Target, a Myb/SANT-like domain-containing protein from Rosoideae incertae sedis: MLLSLTFSLFVLVIMEARKRIDKKQKGLTQGDDGGKYLQWNLEMDRSLADILRSEIKSGRKSDGGWKTTAFTSAALKMSAKYNIIVLKDNVKNHLKGWKKTYTAVADI

Starting nanobody, numbered sequentially along the chain: QVQLQESGGGLVQPGGSLRLSCAASGRISSDGYDSWFRQAPGKEREFVATASRSEPLAFYADSVQGRFTVSRDNAKNTVYLQMNSLKPEDTAVYYCAIKQRGRRGTNKQYWGQGTQVTVSS

Co-folded model of the target and the binder:
């Protein structure tokens, strides 16, 4: 469908930009309450993109944007795949970062 | 802090059913996840199931899809794993895990001690 194709093109732009943008990654930092801050890498980005394509095929994205359940579904699957803690807001916020990256690349 | 106590494990014949319980004490966020993992002797701990606390959404390992169901009783602060059509391959120690956001945007996970499930003819 057009939504799936559009998303695939968006992801191609993001993955190329992520390869060129050398991330100034601080190591994983532990919070005062014994929790951990999530750090994304390129392999996790690819996995998230694959999961989100399947969410489109499941109808969790429309012309109006992502359904909230898509972020939850992706978080559950990412958490299971990597045996780490990925929450709904981690996915949502990471996609905001992708959108910012895409916009910056498109304006150049 | 969150403490988790599993119960309901035991010995069952193939084709049988068990319901595992995971009682939680402490502060449980409404927007986290309830998960089950298992570990057979000599193998790595593997994912079984996870469910959102706030949305009717769950994800299951392929090996248990259609046979296992995660549910939650909010009044008792207890997570359940209903296991049907049990197979010898389901024999393992089952662990409950709770995932939620910490106070400063961190992610926190808590584990129970495990309960033994043995499926044997």
């Amino acid at each position: 469908m057009l939504l799936s194709l559009t998303f695939s093109l968006f992801v191609l732009v993001i993955m190329e930009a992520r390869k060129r943008i050398d991330k100034k990654q601080k190591g994983l930092t532990q919070g005062d309450d014994g929790g951990k801050y999530l750090q994304w890498n390129l392999e996790m980005d690819r996995s998230l993109a694959d999961i989100l394509r399947s969410e489109i095929k499941s109808g969790r994205k429309s012309d109006g944007g992502w359904k909230t359940t898509a972020f939850t579904s992706a978080a559950l699957k990412m958490s299971a795949k990597y045996n780490i803690i990925v929450l709904k807001d981690n996915v949502k916020n990471h996609l905001k970062g992708w959108k910012k990256t895409y916009t910056a690349v498109a304006d150049i | 802090q969150v403490q988790l106590q599993e119960s309901g494990g035991g010995l069952v014949q193939p084709g049988g059913s068990l319901r595992l319980s995971c009682a939680a004490s402490g502060r449980i966020s409404s927007d986290g996840y309830d998960s089950w993992f298992r570990q057979a002797p000599g193998k790595e701990r593997e994912f079984v199931a996870t469910a959102s606390r706030s949305e009717p959404l769950a994800f299951y390992a392929d090996s248990v899809q259609g046979r296992f169901t995660v549910s939650r009783d909010n009044a008792k602060n207890t997570v359940y794993l209903q296991m049907n059509s049990l197979k010898p391959e389901d024999t393992a120690v089952y662990y409950c895990a709770i995932k939620q956001r910490g106070r400063r945007g961190t992610n926190k996970q808590y584990w129970g001690q495990g309960t033994q499930v043995t499926v044997s003819s």

All structures and outcomes here are model predictions, not laboratory measurements.

## Design 1

Problem: In the binder's CDR3, Asn107 hydrogen-bonds to target Lys36, Ile85 and Asn90, while Gln109 rests on Ile85. What does p.Asn107Glu + p.Gln109Trp do?

Solution: It ranks far worse than the starting design, which remains the incumbent. The model finds no reliable placement for the binder. Disrupted hydrogen bonds or added bulk could be responsible.

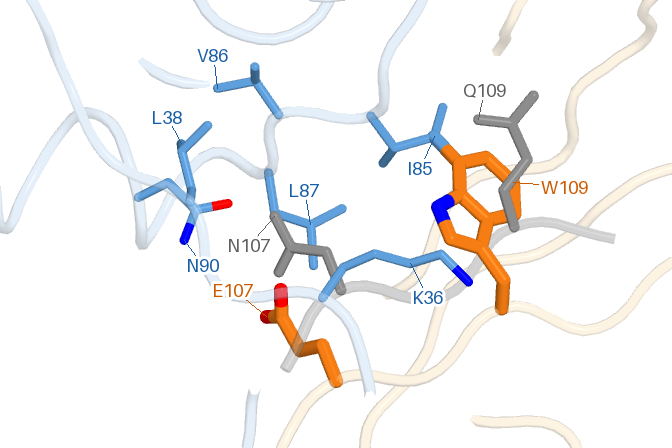
The p.Asn107Glu + p.Gln109Trp edits near target Lys36, Ile85 and Asn90, with old side chains gray, new ones orange and target residues blue. Dashes in these pictures mark polar contacts in a single prediction; the discussion ignores those that don't recur across predictions.

## Design 2

Problem: Binder Arg101, in CDR3, forms a salt bridge with target Asp89. How does p.Arg101Phe fare?

Solution: The predicted effect is negative, and the incumbent stays. The binding arrangement becomes uncertain, perhaps because phenylalanine offers the aspartate no polar partner.

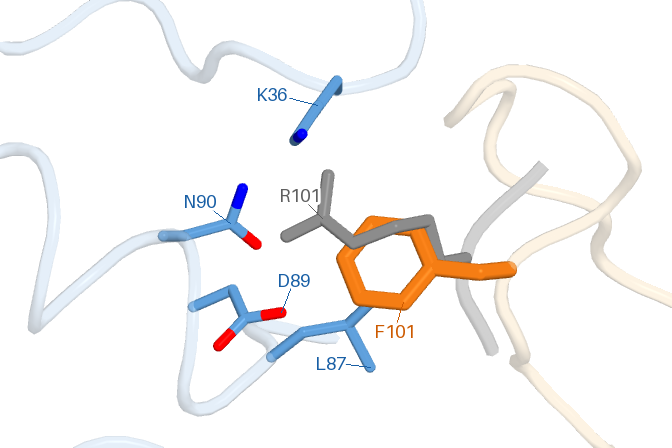
The p.Arg101Phe edit beside target Leu87, Asp89 and Asn90.

## Design 3

Problem: The binder's CDR1 Gly32 makes no lasting target contact, and Arg101 pairs with target Asp89. What follows from p.Gly32Ala + p.Arg101Gln?

Solution: This design ranks far better and becomes the incumbent. Gln101 hydrogen-bonds to Asp89, while Ala32 stays off the target. Binder Tyr33 and Ser35 gain contact with target Ile85, and binder Phe37 with Asn83. Glutamine may fit more neatly, or alanine may steady CDR1; the credit cannot be divided.

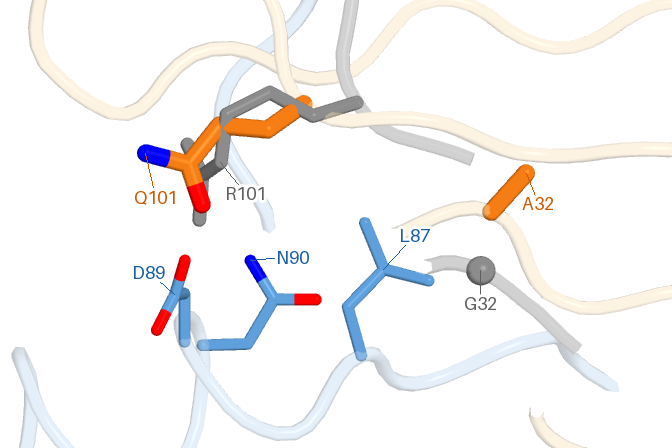
The p.Gly32Ala + p.Arg101Gln edits, with target Leu87, Asp89 and Asn90.

## Design 4

Problem: Binder Asn107 bonds backbone to backbone with target Lys36 and also hydrogen-bonds to Asn90. What happens with p.Asn107Ser?

Solution: The design is less likely to bind, by the model, and is dropped. The backbone bond survives but the Asn90 bond goes, probably because serine is too short.

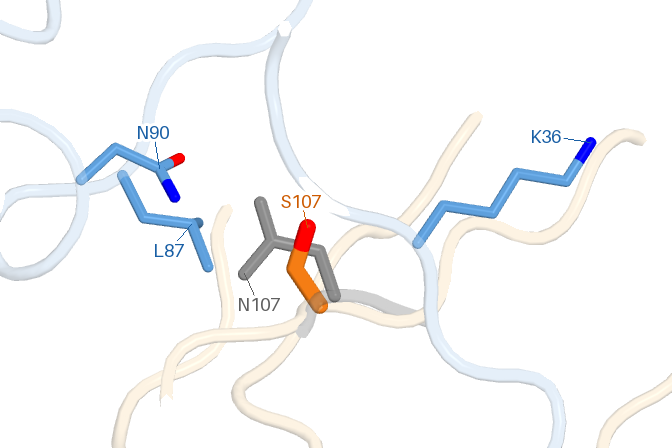
The p.Asn107Ser edit near target Lys36, Leu87 and Asn90.

## Design 5

Problem: Binder Ser35, in CDR1, lies against target Ile85. What is the effect of p.Ser35Ala?

Solution: The edit is predicted to strengthen binding and joins the incumbent. Ala35 keeps the contact, and binder Tyr33 now also leans on target Lys88. A methyl group likely suits the hydrophobic isoleucine better than a hydroxyl does.

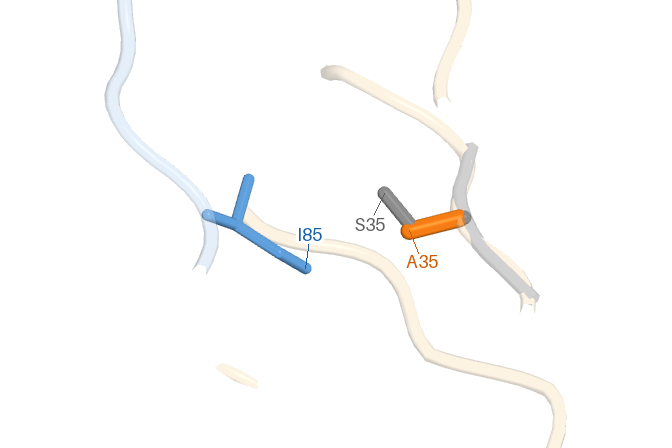
The p.Ser35Ala edit beside target Ile85.

## Design 6

Problem: Binder Thr106, in CDR3, nestles against the target loop at Gly35, Lys36 and Tyr37. How does p.Thr106Trp compare?

Solution: It is computed to be unfavorable, so threonine stays. Trp106 misses Gly35, binder Gln101 leaves target Asp89, and binder Arg103 loses its bond to target Asp33. The large ring may push CDR3 out of position.

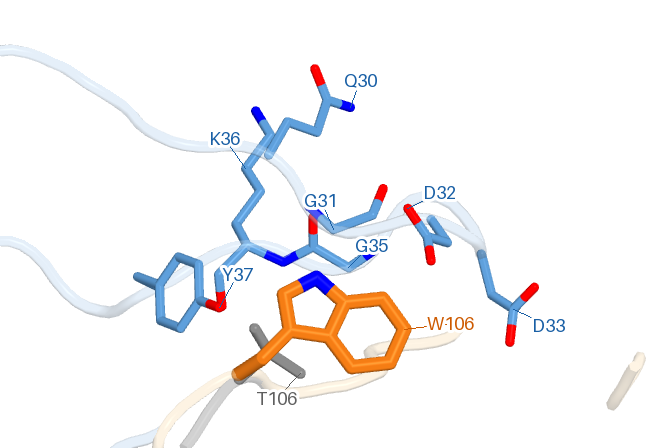
The p.Thr106Trp edit by target Asp33, Gly35, Lys36 and Tyr37.

## Design 7

Problem: Binder Phe59, in CDR2, covers Leu76, Lys77 and Ala80 on a target helix. What does p.Phe59Tyr do?

Solution: The ranking is about level, and the incumbent stands. Tyrosine touches the same residues, and its hydroxyl apparently adds nothing useful.

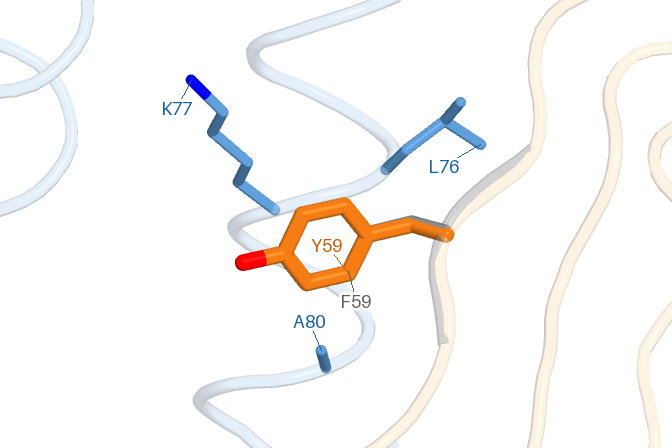
The p.Phe59Tyr edit against target Leu76, Lys77 and Ala80.

## Design 8

Problem: Binder Glu55, in CDR2, hydrogen-bonds to target Thr72 and forms a salt bridge with Lys88. What comes of p.Glu55Tyr?

Solution: The edit is predicted to weaken binding and is discarded. Tyr55 lies on Thr69 and Thr72 but makes neither polar link. Binder Asp31 takes over the Lys88 pairing, yet that seems insufficient to replace glutamate's contribution.

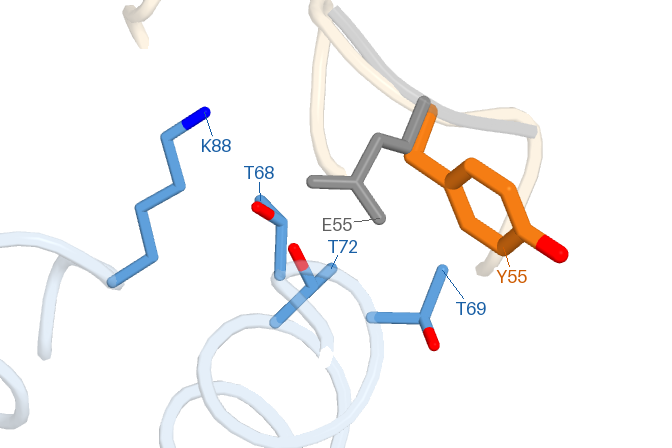
The p.Glu55Tyr edit near target Thr69, Thr72 and Lys88.

## Design 9

Problem: Binder Gln109 sits against target Ile85. How does p.Gln109Arg fare?

Solution: It ranks worse, leaving the incumbent in place. Arg109 turns from Ile85 to form a salt bridge with target Asp33. Binder Tyr33 also loses Ile85, and Gln101 its bond to Asp89. These losses probably outweigh the new charge pair.

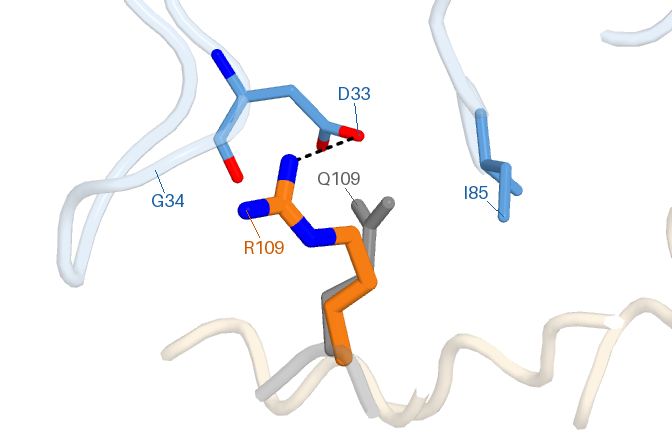
The p.Gln109Arg edit, with target Asp33 and Ile85.

## Design 10

Problem: Binder Lys108, in CDR3, touches target Asp33 and Gly35 and bonds to the Asp33 backbone. What happens with p.Lys108Ile?

Solution: The predicted effect is neutral, and lysine is retained. Ile108 only grazes those residues, while binder Arg104 gains a salt bridge with target Asp32. That gain may compensate, or the lysine may contribute little.

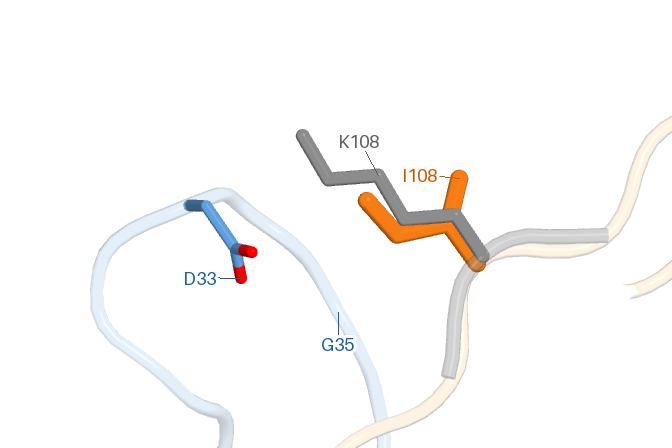
The p.Lys108Ile edit beside target Asp33 and Gly35.

## Design 11

Problem: Binder Tyr33, in CDR1, touches target Ala75, Leu76 and Ile85 through Lys88, and bonds to the Lys88 backbone. What does p.Tyr33Lys do?

Solution: By the model, this design is far less likely to bind, and the incumbent holds. Lys33 hydrogen-bonds to Ser79 and the backbones of Ala75 and Val86, but leaves Leu87 and Lys88. Burying a charge in this largely hydrophobic patch is probably costly.

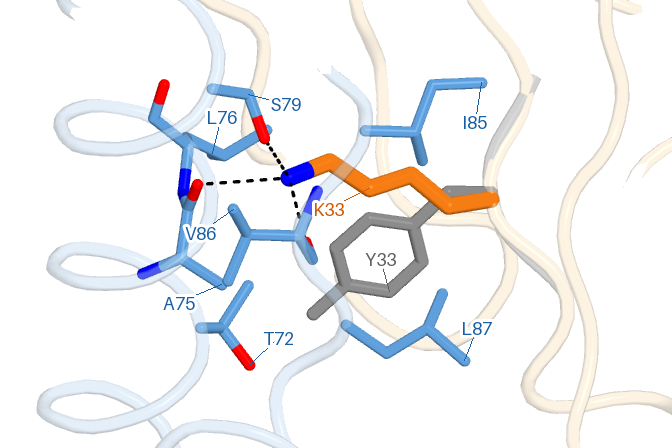
The p.Tyr33Lys edit among target Ala75, Leu76, Ser79, Ile85 and Val86.

## Design 12

Problem: Binder Arg103, in CDR3, rests on target Asp33 and bonds to it through the backbone. What is the effect of p.Arg103His?

Solution: It ranks about the same and is not carried forward. His103 makes no persistent target contact, suggesting that this link is dispensable.

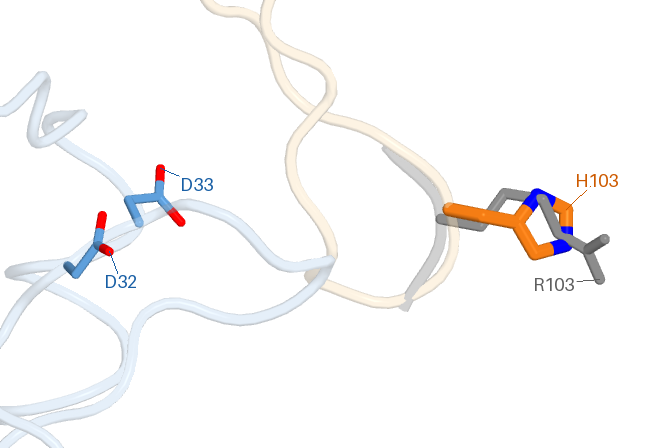
The p.Arg103His edit near target Asp32 and Asp33.

## Design 13

Problem: Binder Tyr33 hydrogen-bonds to the backbone of target Lys88, and binder Arg103 contacts target Asp33. How does p.Tyr33Phe + p.Arg103Tyr compare?

Solution: Predicted binding is essentially unchanged, so the incumbent remains. Phe33 keeps the packing without the hydrogen bond, and Tyr103 preserves arginine's contacts. Unless the edits offset each other, neither the hydroxyl at 33 nor the charge at 103 seems essential.

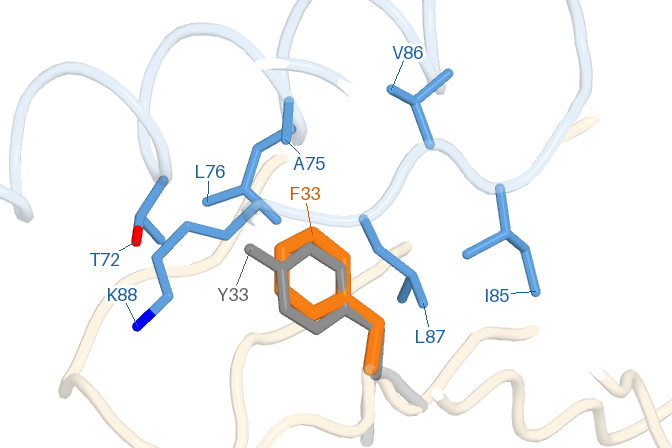
The p.Tyr33Phe edit among target Ala75, Leu76, Leu87 and Lys88.

## Design 14

Problem: Binder Phe59 covers target Leu76, Lys77 and Ala80, while binder Thr106 meets target Gly35, Lys36 and Tyr37. What follows from p.Phe59Leu + p.Thr106Ile?

Solution: The pair is computed to be strongly unfavorable and is set aside. Leu59 misses Ala80, Ile106 misses Lys36, and binder Gln101 loses its Asp89 bond. CDR3 may be disturbed, as with tryptophan at 106, but neither edit is isolated.

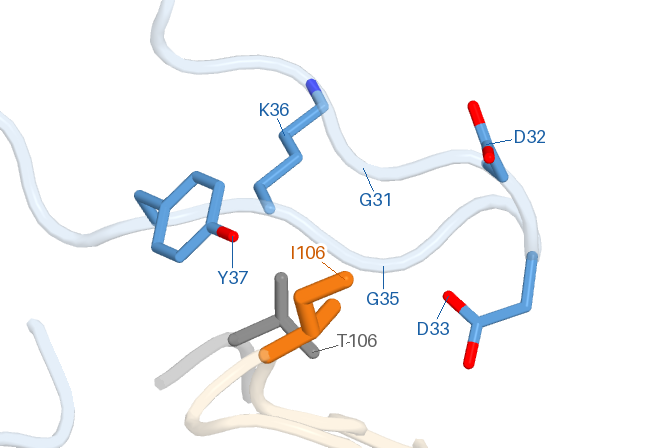
The p.Thr106Ile edit beside target Gly35, Lys36 and Tyr37.

## Design 15

Problem: The ring of binder Tyr33 sits between the target's Ala75–Leu76 and Ile85–Lys88 stretches. What happens with p.Tyr33Trp?

Solution: It ranks far worse, and the incumbent is kept. No dependable bound structure emerges, possibly because the double ring is too large for the site.

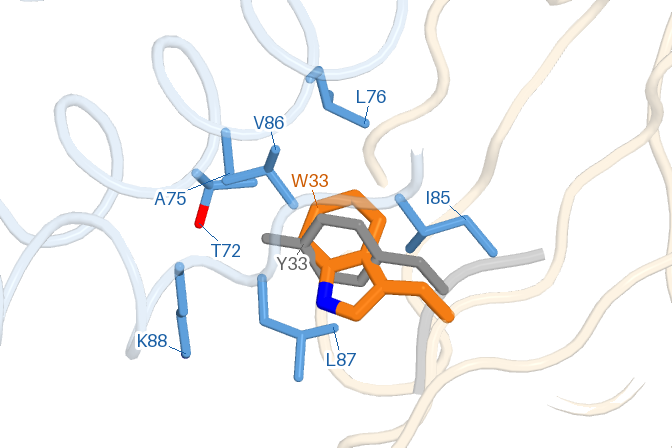
The p.Tyr33Trp edit, with target Ala75, Leu76, Ile85 and Lys88.

## Design 16

Problem: Binder Tyr33 packs broadly around target Leu76 and Leu87 and bonds to the Lys88 backbone. What does p.Tyr33Asn do?

Solution: The predicted effect is positive, making this the new incumbent. Asn33 bonds to the Val86 backbone and touches Leu87. In CDR2, binder Ser54 gains a hydrogen bond to target Lys88, and Glu55 one to Thr69. A small, neutral amide may satisfy the backbone while letting CDR2 settle closer.

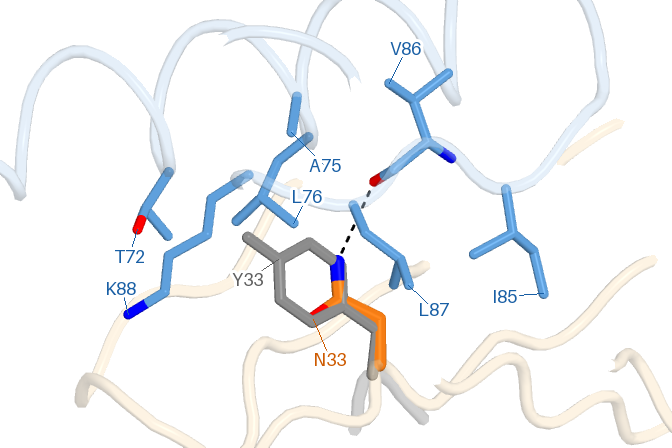
The p.Tyr33Asn edit near target Val86, Leu87 and Lys88.

## Design 17

Problem: Binder Leu57, in CDR2, touches target Thr72. How does p.Leu57Val fare?

Solution: The model sees little difference, and leucine stays. Val57 contacts both Thr72 and Leu76, but binder Glu55 loses its Thr69 bond. The changes may cancel.

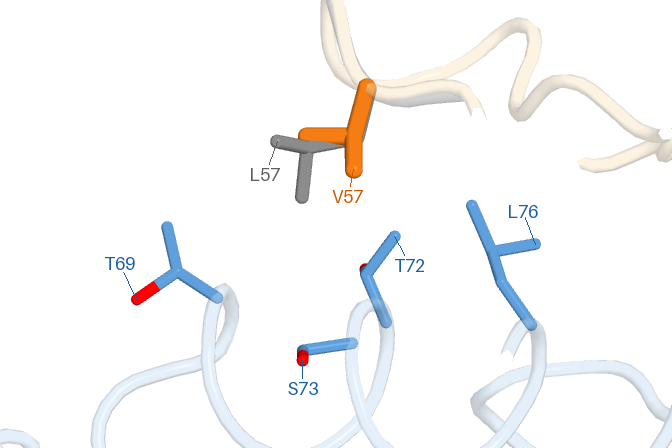
The p.Leu57Val edit beside target Thr72 and Leu76.

## Design 18

Problem: Binder Leu57 meets target Thr72, and Phe59 spans target Leu76, Lys77 and Ala80. What comes of p.Leu57Phe + p.Phe59Thr?

Solution: It ranks about level with the incumbent, which stays. Phe57 spreads over Thr69, Thr72 and Ser73, while Thr59 keeps only Leu76. The new ring may make up for the one removed.

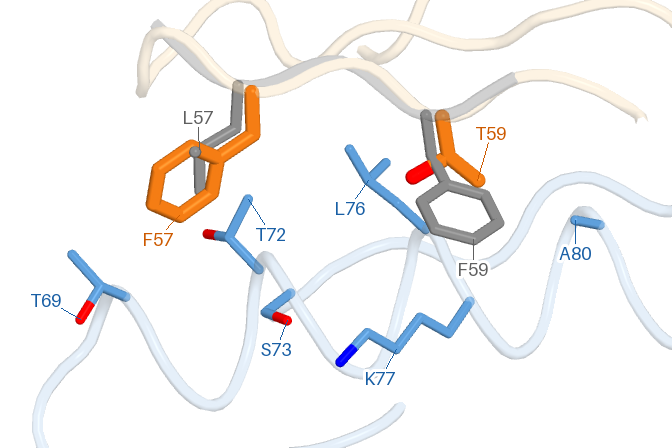
The p.Leu57Phe + p.Phe59Thr edits along target Thr69, Thr72, Ser73, Leu76, Lys77 and Ala80.

## What this target wants

Design 16 is the best overall, carrying p.Gly32Ala + p.Tyr33Asn + p.Ser35Ala + p.Arg101Gln. It ranks far better than the start, and its interface is predicted with confidence.

Its sequence: QVQLQESGGGLVQPGGSLRLSCAASGRISSDANDAWFRQAPGKEREFVATASRSEPLAFYADSVQGRFTVSRDNAKNTVYLQMNSLKPEDTAVYYCAIKQQGRRGTNKQYWGQGTQVTVSS

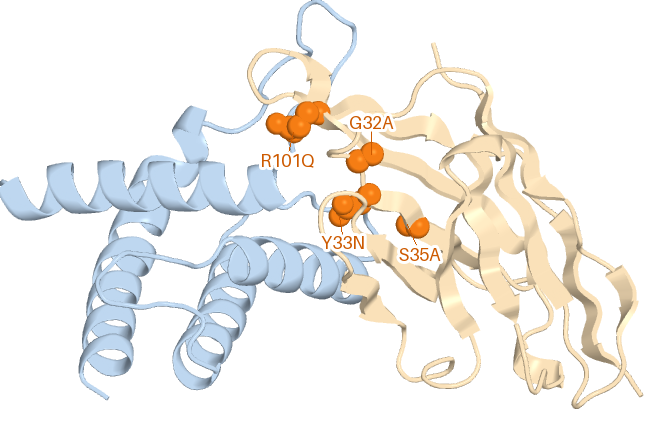
The whole final complex, with the target pale blue, the binder pale orange and side chains that differ from the start as orange spheres.

Around target Ile85 to Leu87, the predictions favor compact, neutral binder residues: asparagine at 33 to bond with the backbone and alanine at 35 for hydrophobic contact. Gln109 and framework Phe37 also rest on Ile85. Beside target Asp89 they favor glutamine at 101, though its gain came together with Ala32.

Against the target's Gly35–Tyr37 loop, they favor a small threonine at binder position 106 and an asparagine at 107 that reaches target Asn90. Along the target's helical surface, they favor glutamate at 55 for hydrogen bonds to threonines and an aromatic ring at 59, or possibly at 57 instead. Binder positions 57, 103 and 108 appear tolerant.

The predictions disfavor lysine or tryptophan at binder position 33, aromatic rings at 55, 101 and 106, serine at 107, and arginine at 109, where a new salt bridge comes at the expense of packing on target Ile85.